Client: My target is a blue (type 1) copper domain-containing protein from Actinomycetota: MRFLRPVTATVFAASLVALSSCGGSSSSTPDYTIPADAGLVVKAIPSIRWDANEYTAAAGDIKVFLANDDSVKHILVIRQGDKVVGDLELTVTKRGTVDEGTINLEVGEYSVYCIIPGHGNMNSTLTVS

My starting binder is this nanobody: EVQLVESGGGLVQPGGSLTLSCAASGFTFSDNSYAWYRQAPGKKRELVAGVYLGSDPDYMDSVKGRFTISRDNAKNSVYLQMNSLRAEDTAVYYCAAAVFRGKYPSYQYWGQGTLVTVSS

Here is the predicted structure of the unmutated complex.
């Protein structure tokens, strides 16, 4: 962004924050935006891991955002103890894909778990308070 | 006791076919997801194909069009039909299950593997 302005007046090109010129191919980085209202953000990362061992969220209706920075499919569910709870099931199929949904959780201890066969180590704690 | 028992491996010439079977017991079969993995000597275990509830099967790129995963709920079995076999398909093939529905605890299970050798 260039700020070369002789001032006769203030510059207001808010359009610039829109950086990101479109147009042509550029270096590949995942191109997703994390919603400001997400109460839980999870990324799948190489190789077959969640991006944290421990997550936290506020009790009630929680917007969960899942992004895939890994190269394989992942399916996120929430468990309490050894049981899947709620109806949340988020699917991300390949690098750069995202999914989101809402789950209502009471205060307690849960886990963020992947149900793809073979991904059982993707099992992070979730403390809801 | 949950068990996954693979069978159908063996020696086959390039271009040949094999059908792998995975017999499952000890849980309700129909409500879960299954996959075939393989591991060649000196390589990491890799997903070959997966079959899920509510979504299309997955295949790794190098097997698309040659391999087909399927399930038979009446026989509590998962199959991998392997056609047009190549030397690079030589590996131990493992069945995996993700149990996540019903009254059973949510677990991941692995079979013991069946060897596929593709060689002239």
């Amino acid at each position: 962004m260039r700020f070369l302005r002789p001032v006769t007046a203030t510059v207001f090109a808010a359009s610039l924050v829109a950086l990101s010129s479109c147009g042509g191919s550029s270096s590949s980085t995942p191109d997703y935006t994390i919603p400001a209202d997400a109460g839980l953000v999870v990324k799948a990362i190489p190789s077959i891991r969640w991006d944290a061992n421990e997550y936290t969220a506020a009790a009630g209706d929680i917007k969960v955002f899942l992004a895939n920075d890994d190269s394989v499919k992942h399916i996120l569910v929430i468990r309490q103890g050894d049981k899947v709870v709620g109806d949340l099931e988020l699917t991300v199929t390949k690098r750069g894909t995202v999914d989101e949904g809402t789950i209502n959780l009471e205060v307690g201890e849960y886990s963020v778990y992947c149900i793809i066969p073979g991904h059982g180590n993707m099992n992070s704690t979730l403390t809801v308070s | 006791e949950v068990q996954l028992v693979e069978s159908g491996g063996g020696l086959v010439q390039p271009g040949g076919s094999l059908t792998l079977s995975c017999a499952a017991s000890g849980f309700t079969f129909s409500d879960n997801s299954y996959a075939w993995y393989r591991q060649a000597p000196g390589k990491k275990r890799e997903l070959v194909a997966g079959v899920y509830l509510g979504s299309d099967p997955d295949y790794m790129d190098s097997v698309k069009g040659r391999f087909t995963i399927s399930r038979d709920n009446a026989k509590n079995s998962v199959y991998l039909q392997m056609n047009s076999l190549r030397a690079e398909d030589t590996a131990v093939y493992y069945c995996a299950a993700a149990v996540f529905r019903g009254k059973y605890p949510s677990y991941q299970y692995w079979g013991q593997g069946t060897l596929v050798t593709v060689s002239s």

How does it sit?

Consultant: Every structure and outcome here is computed, with nothing measured. Numbered sequentially along each chain, binder Ser33, Ala35, Tyr37, Tyr52 and Ala98 surround target Pro117, while binder Gln108 hydrogen-bonds to the nearby backbone. CDR2 meets target Lys73, and CDR3 reaches target Asp82 and Glu89.

Client: For the first round, does S106D+Y107V+Q108F hurt or help binding?

Consultant: It hurts badly in the prediction, leaving no reliable pose, so the start remains the baseline. Binder Ser106 bonds to target Arg79 and Asp82 through its backbone, and binder Tyr107 only grazes the surface. Phenylalanine cannot reproduce Gln108's side-chain hydrogen bonds, which may contribute.

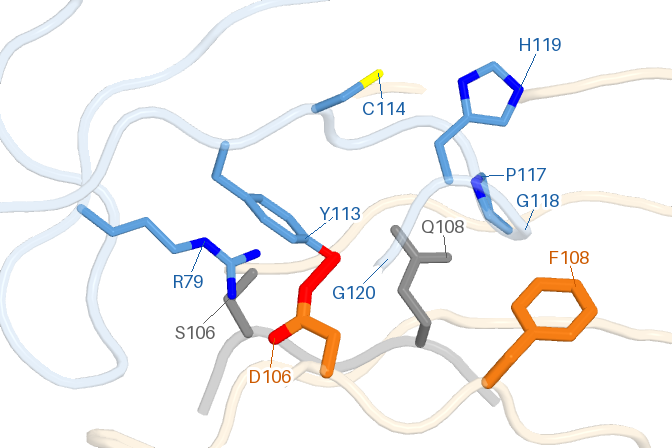
Q108F and S106D near target Arg79 and Gly118, with old side chains gray, new ones orange and target residues blue. Here and below, any dashes link polar atoms that lie close in one sampled model; only those that persist from model to model count as bonds in the text.

Client: Does Y34M+K103W make the binder less effective?

Consultant: Yes, it is predicted to be less effective. Binder Tyr34 brushes target Pro117, and binder Lys103 bonds through its backbone to target Lys83. With no dependable new pose, the cause is unclear.

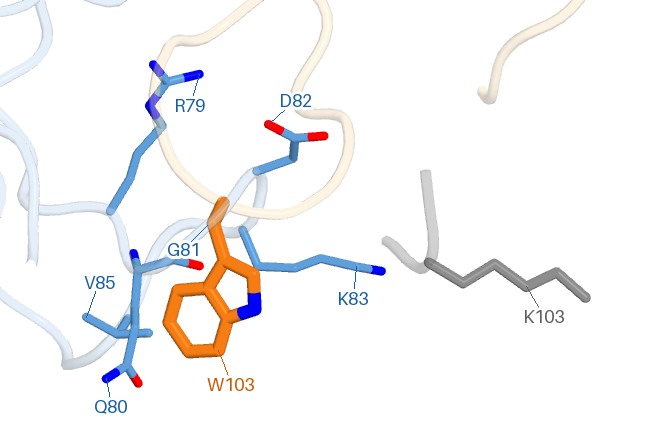
K103W, overlaid on the earlier pose, near target Asp82 and Lys83.

Client: Does A96V gain or lose affinity?

Consultant: It loses predicted affinity, and its placement becomes uncertain. Binder Ala96 lies just against target Pro117 and Gly118, perhaps leaving no room for a branched side chain.

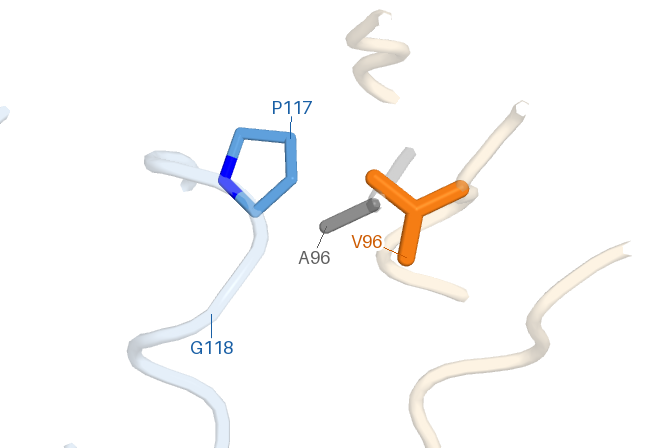
A96V beside target Pro117 and Gly118.

Client: Does L53R+G54K affect binding?

Consultant: It seems to: modelled binding improves, making this the baseline. Neither CDR2 position had a lasting contact, and both now form salt bridges with target Glu89, which binder Arg101 gives up. Positive charge apparently suits this acidic spot.

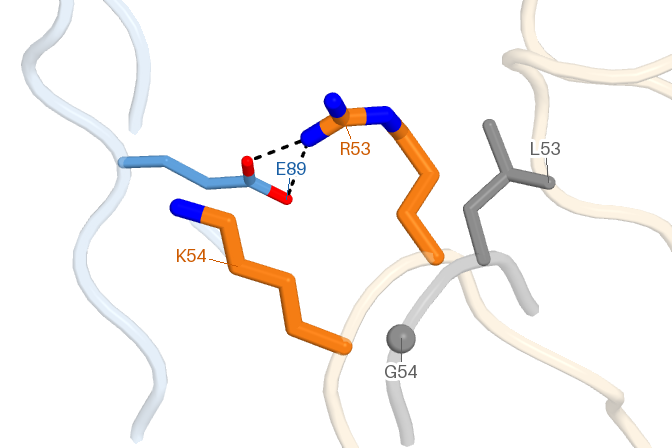
L53R and G54K with target Glu89.

Client: My colleague thinks S33N+A98I+Y107S binds more poorly. Is that true?

Consultant: No, it is predicted to bind more strongly and becomes the baseline. Binder Asn33 keeps the contact with target Pro117 and adds a hydrogen bond to the target's Ile115 backbone. Binder Ile98 extends alanine's packing to target Tyr113 and Ile116, while position 107 lets go of target Asp82. The closer fit may outweigh the salt bridges lost by binder Lys54 and Asp58, though no replacement earns sole credit.

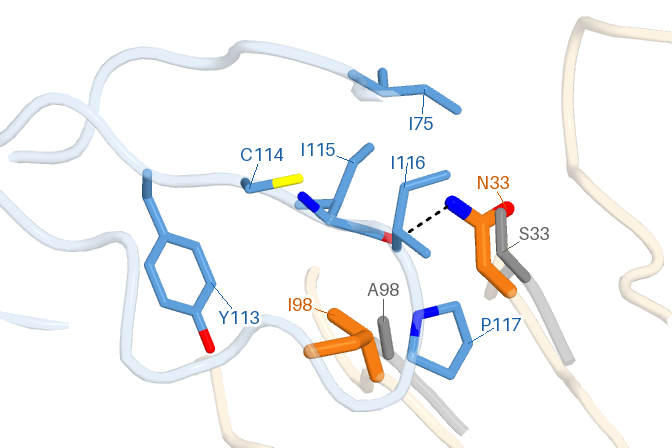
S33N and A98I around target Ile115, Ile116 and Pro117.

Client: Does K54N+I98Y+S107L help or hurt?

Consultant: It hurts predicted binding greatly, and no clear pose emerges. Tyrosine may be too bulky where binder Ile98 fits against target Ile115 and Pro117. However, binder Asn54 also removes a charge near target Glu89; binder Ser107 had no stable contact to lose.

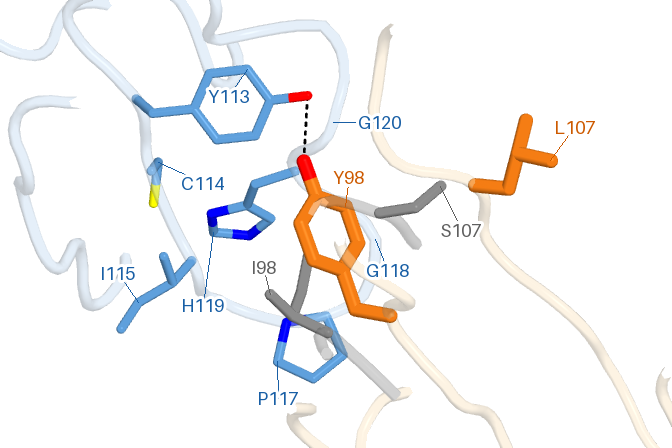
I98Y and S107L near target Tyr113, Ile115 and Pro117.

Client: Does R53L+K54G+P105I render the binder less effective?

Consultant: Yes, computed binding is weaker. Binder Pro105 rested on target Asp82, whereas isoleucine bonds backbone to backbone with it and reaches target Val84 and Tyr113. Meanwhile, binder positions 53 and 54 both release target Glu89, a plausible cost.

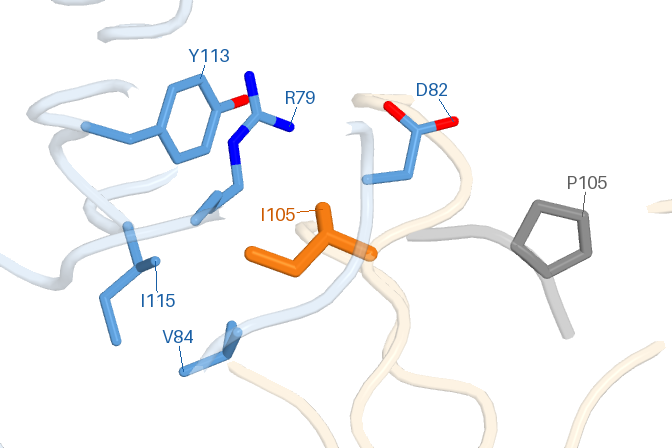
P105I near target Asp82, Val84 and Tyr113, with the old binder overlaid on the new pose.

Client: Does G102I+Q108Y gain or lose affinity against the baseline?

Consultant: It loses much of its predicted affinity and has no trustworthy pose. Tyrosine probably cannot copy binder Gln108's bonds to the backbone of target Gly118 and His119. Binder Gly102 has no regular partner, but its flexibility could matter.

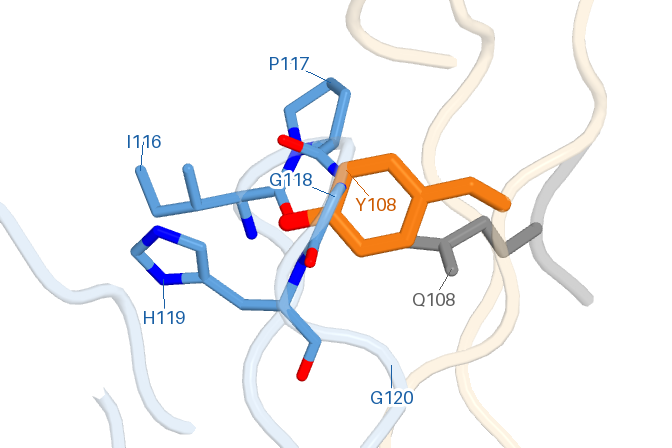
Q108Y, overlaid on the earlier pose, near target Gly118 and His119.

Client: Does P105I alone affect binding?

Consultant: It seems to: predicted binding improves, and this becomes the baseline. Unlike proline, isoleucine has a backbone NH to donate. Binder Ile105 bonds to the target's Asp82 backbone, as binder Ser106 did before, and lies against target Val84 and Tyr113. Binder Lys54 also regains its salt bridge. This points to R53L+K54G as the liability in the earlier combination.

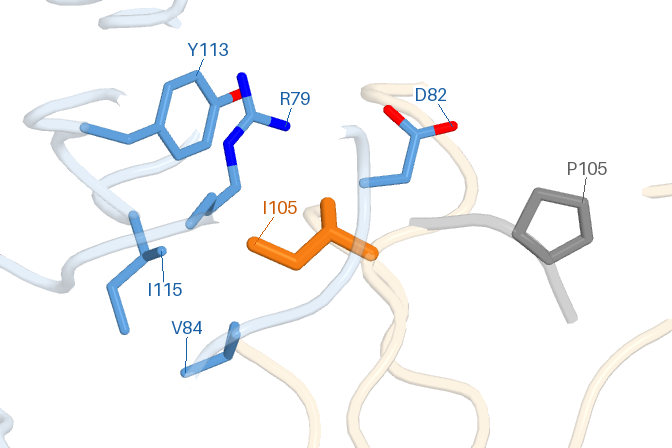
P105I beside target Asp82, Val84 and Tyr113, with the old binder superimposed on the new pose.

Client: Is my colleague right that N33V+I98W+I105N binds more poorly?

Consultant: Yes, far more poorly by prediction, and in a different pose. Binder Val33 touches target Ile115 without the hydrogen bond, binder Trp98 keeps only target Pro117, and binder Asn105 holds nothing steadily. The shifted pose makes individual blame hard to assign.

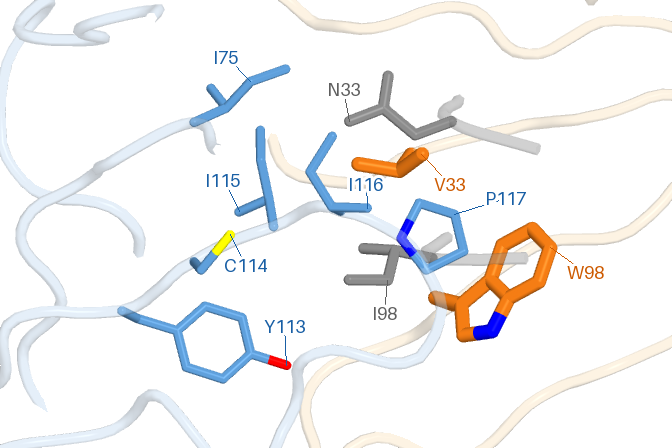
N33V and I98W near target Ile115 and Pro117.

Client: Does N33H+D58T+F100P hurt or help?

Consultant: It hurts severely in the model, with no convincing pose. Binder Asn33 and Phe100 both engage target Ile115, and binder Asp58 touches target Lys73. Disturbing those contacts, or bending CDR3 with proline, could be responsible.

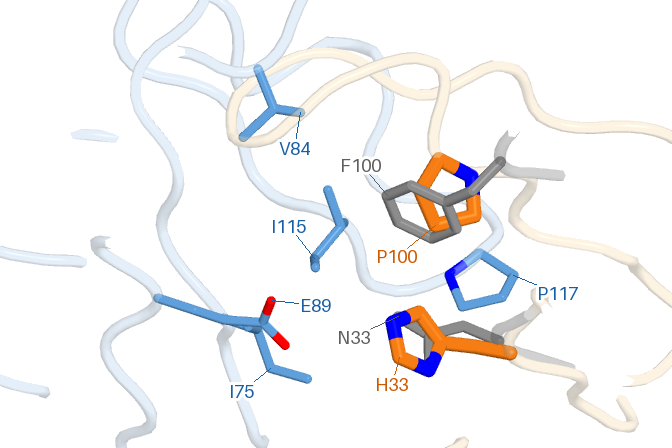
N33H and F100P, overlaid on the earlier pose, near target Ile115 and Pro117.

Client: Does K103F make the binder less effective?

Consultant: No, it is predicted to be about equally effective, so the baseline keeps lysine. Phenylalanine loses the salt bridge to target Asp87 and hydrogen bond to target Gly86, but retains packing against target Lys83 and backbone pairing with target Val84. The retained contacts may matter more.

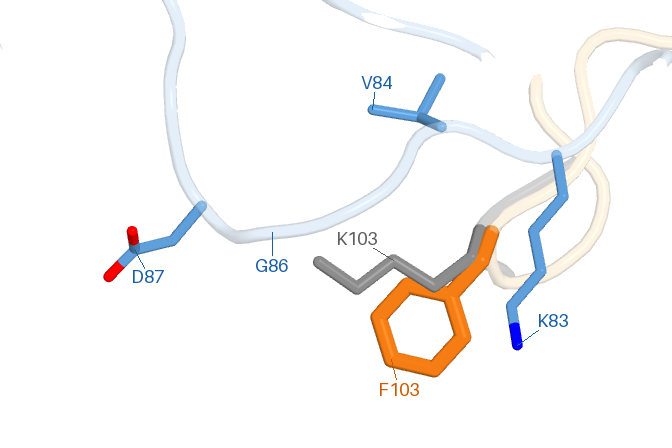
K103F with target Lys83, Val84, Gly86 and Asp87.

Client: Does Y34P+F100R gain or lose affinity?

Consultant: It loses predicted affinity heavily. Binder position 100 trades packing against target Ile115 for a salt bridge with target Glu89. Binder Tyr34 hardly touched the target, but proline may distort its strand: neighbouring Asn33 and Ala35 both leave target Pro117, and Asn33 loses its hydrogen bond.

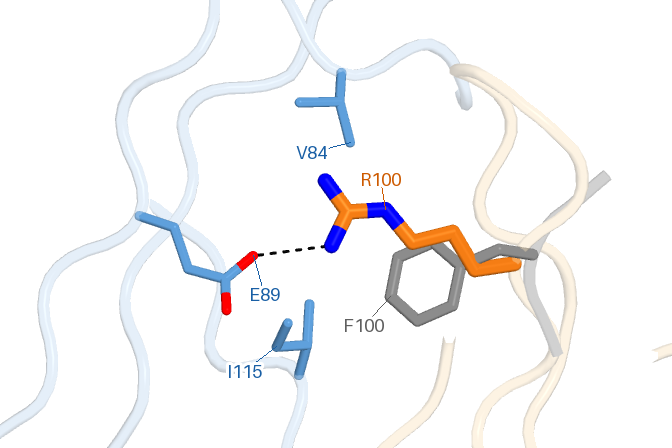
F100R near target Glu89 and Ile115.

Client: Does S55H affect binding?

Consultant: It doesn't appear to in the prediction, so serine stays. Binder position 55 exchanges a hydrogen bond to target Lys73 for one to target Glu89, plus packing against target Ile75 and Thr91. Binder Lys54 loses some packing, and the changes seem to cancel.

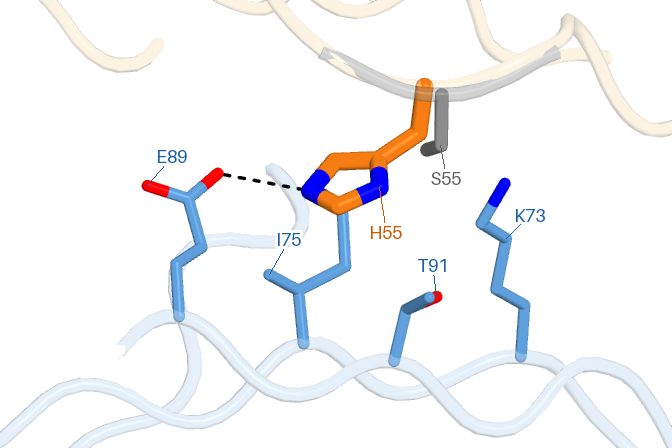
S55H among target Lys73, Ile75, Glu89 and Thr91.

Client: My colleague expects I105Y to bind more poorly than the baseline. Do you agree?

Consultant: Yes, the prediction supports your colleague. Tyrosine rests on target Asp82 and Lys83 instead of Val84 and Tyr113, and binder Tyr104 takes over Lys103's backbone pairing. The larger ring apparently rearranges this stretch of CDR3.

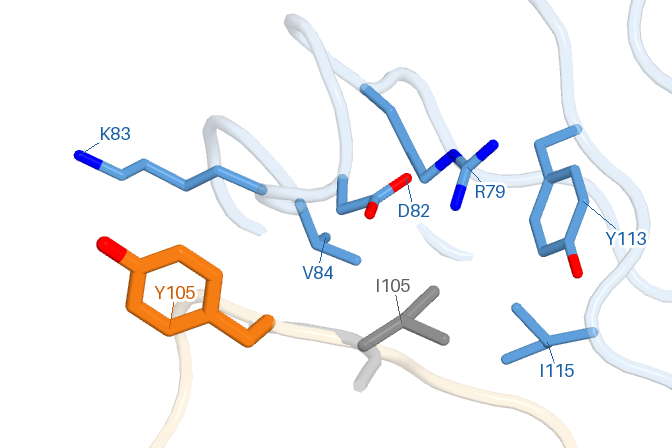
I105Y near target Asp82, Lys83, Val84 and Tyr113.

Client: Does N33S+S55G help or hurt?

Consultant: It hurts modelled binding sharply. Binder Ser33 still touches target Pro117 but seems too short to bond with target Ile115. Binder positions 55 and 56 also lose their hydrogen bonds to target Lys73, so either replacement could contribute.

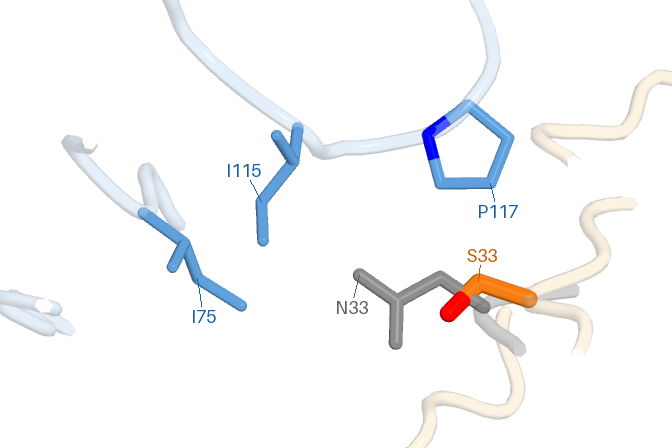
N33S beside target Ile115 and Pro117.

Client: Does Y52H+A96L leave the binder less effective?

Consultant: Yes, far less effective by prediction, without a settled pose. Histidine may poorly replace binder Tyr52 against target Lys73, Ile75 and Ile116. Leucine at binder position 96 may crowd target Pro117, as suspected for valine.

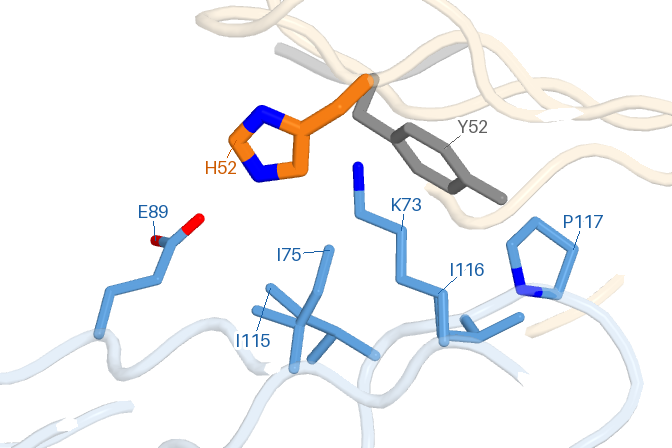
Y52H, overlaid on the earlier pose, near target Lys73, Ile75 and Ile116.

Client: Which design comes out best overall?

Consultant: The one carrying S33N+L53R+G54K+A98I+P105I+Y107S, predicted to bind far better than the start and with a confidently modelled interface: EVQLVESGGGLVQPGGSLTLSCAASGFTFSDNNYAWYRQAPGKKRELVAGVYRKSDPDYMDSVKGRFTISRDNAKNSVYLQMNSLRAEDTAVYYCAAIVFRGKYISSQYWGQGTLVTVSS

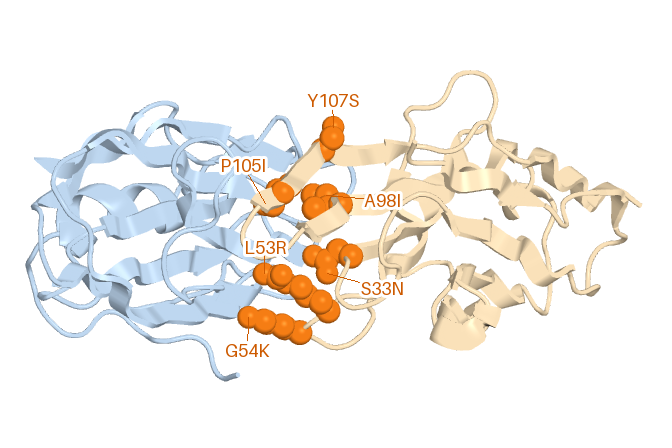
The final complex, with the target pale blue, the binder pale orange and side chains that differ from the start as orange spheres.

Client: What does this target want from a binder?

Consultant: The predictions favor a close fit around the target's Ile115 to Gly118 loop. On the binder, that means hydrophobic Ile98 and Phe100, aromatic Tyr37, Tyr52 and Trp110, and the amides of Asn33 and Gln108 bonding to target backbone. They also favor positive side chains at binder positions 53 and 54 facing target Glu89, and isoleucine at 105 against target Val84 and Tyr113. Binder positions 55 and 103 tolerate histidine and phenylalanine, respectively.

They disfavor enlarging binder Ala96, aromatic rings at 98, 105 or 108, and proline at 34 or 100. Only the preferences at 55, 96, 103 and 105 rest on single replacements; the rest are inferred from combinations or contacts.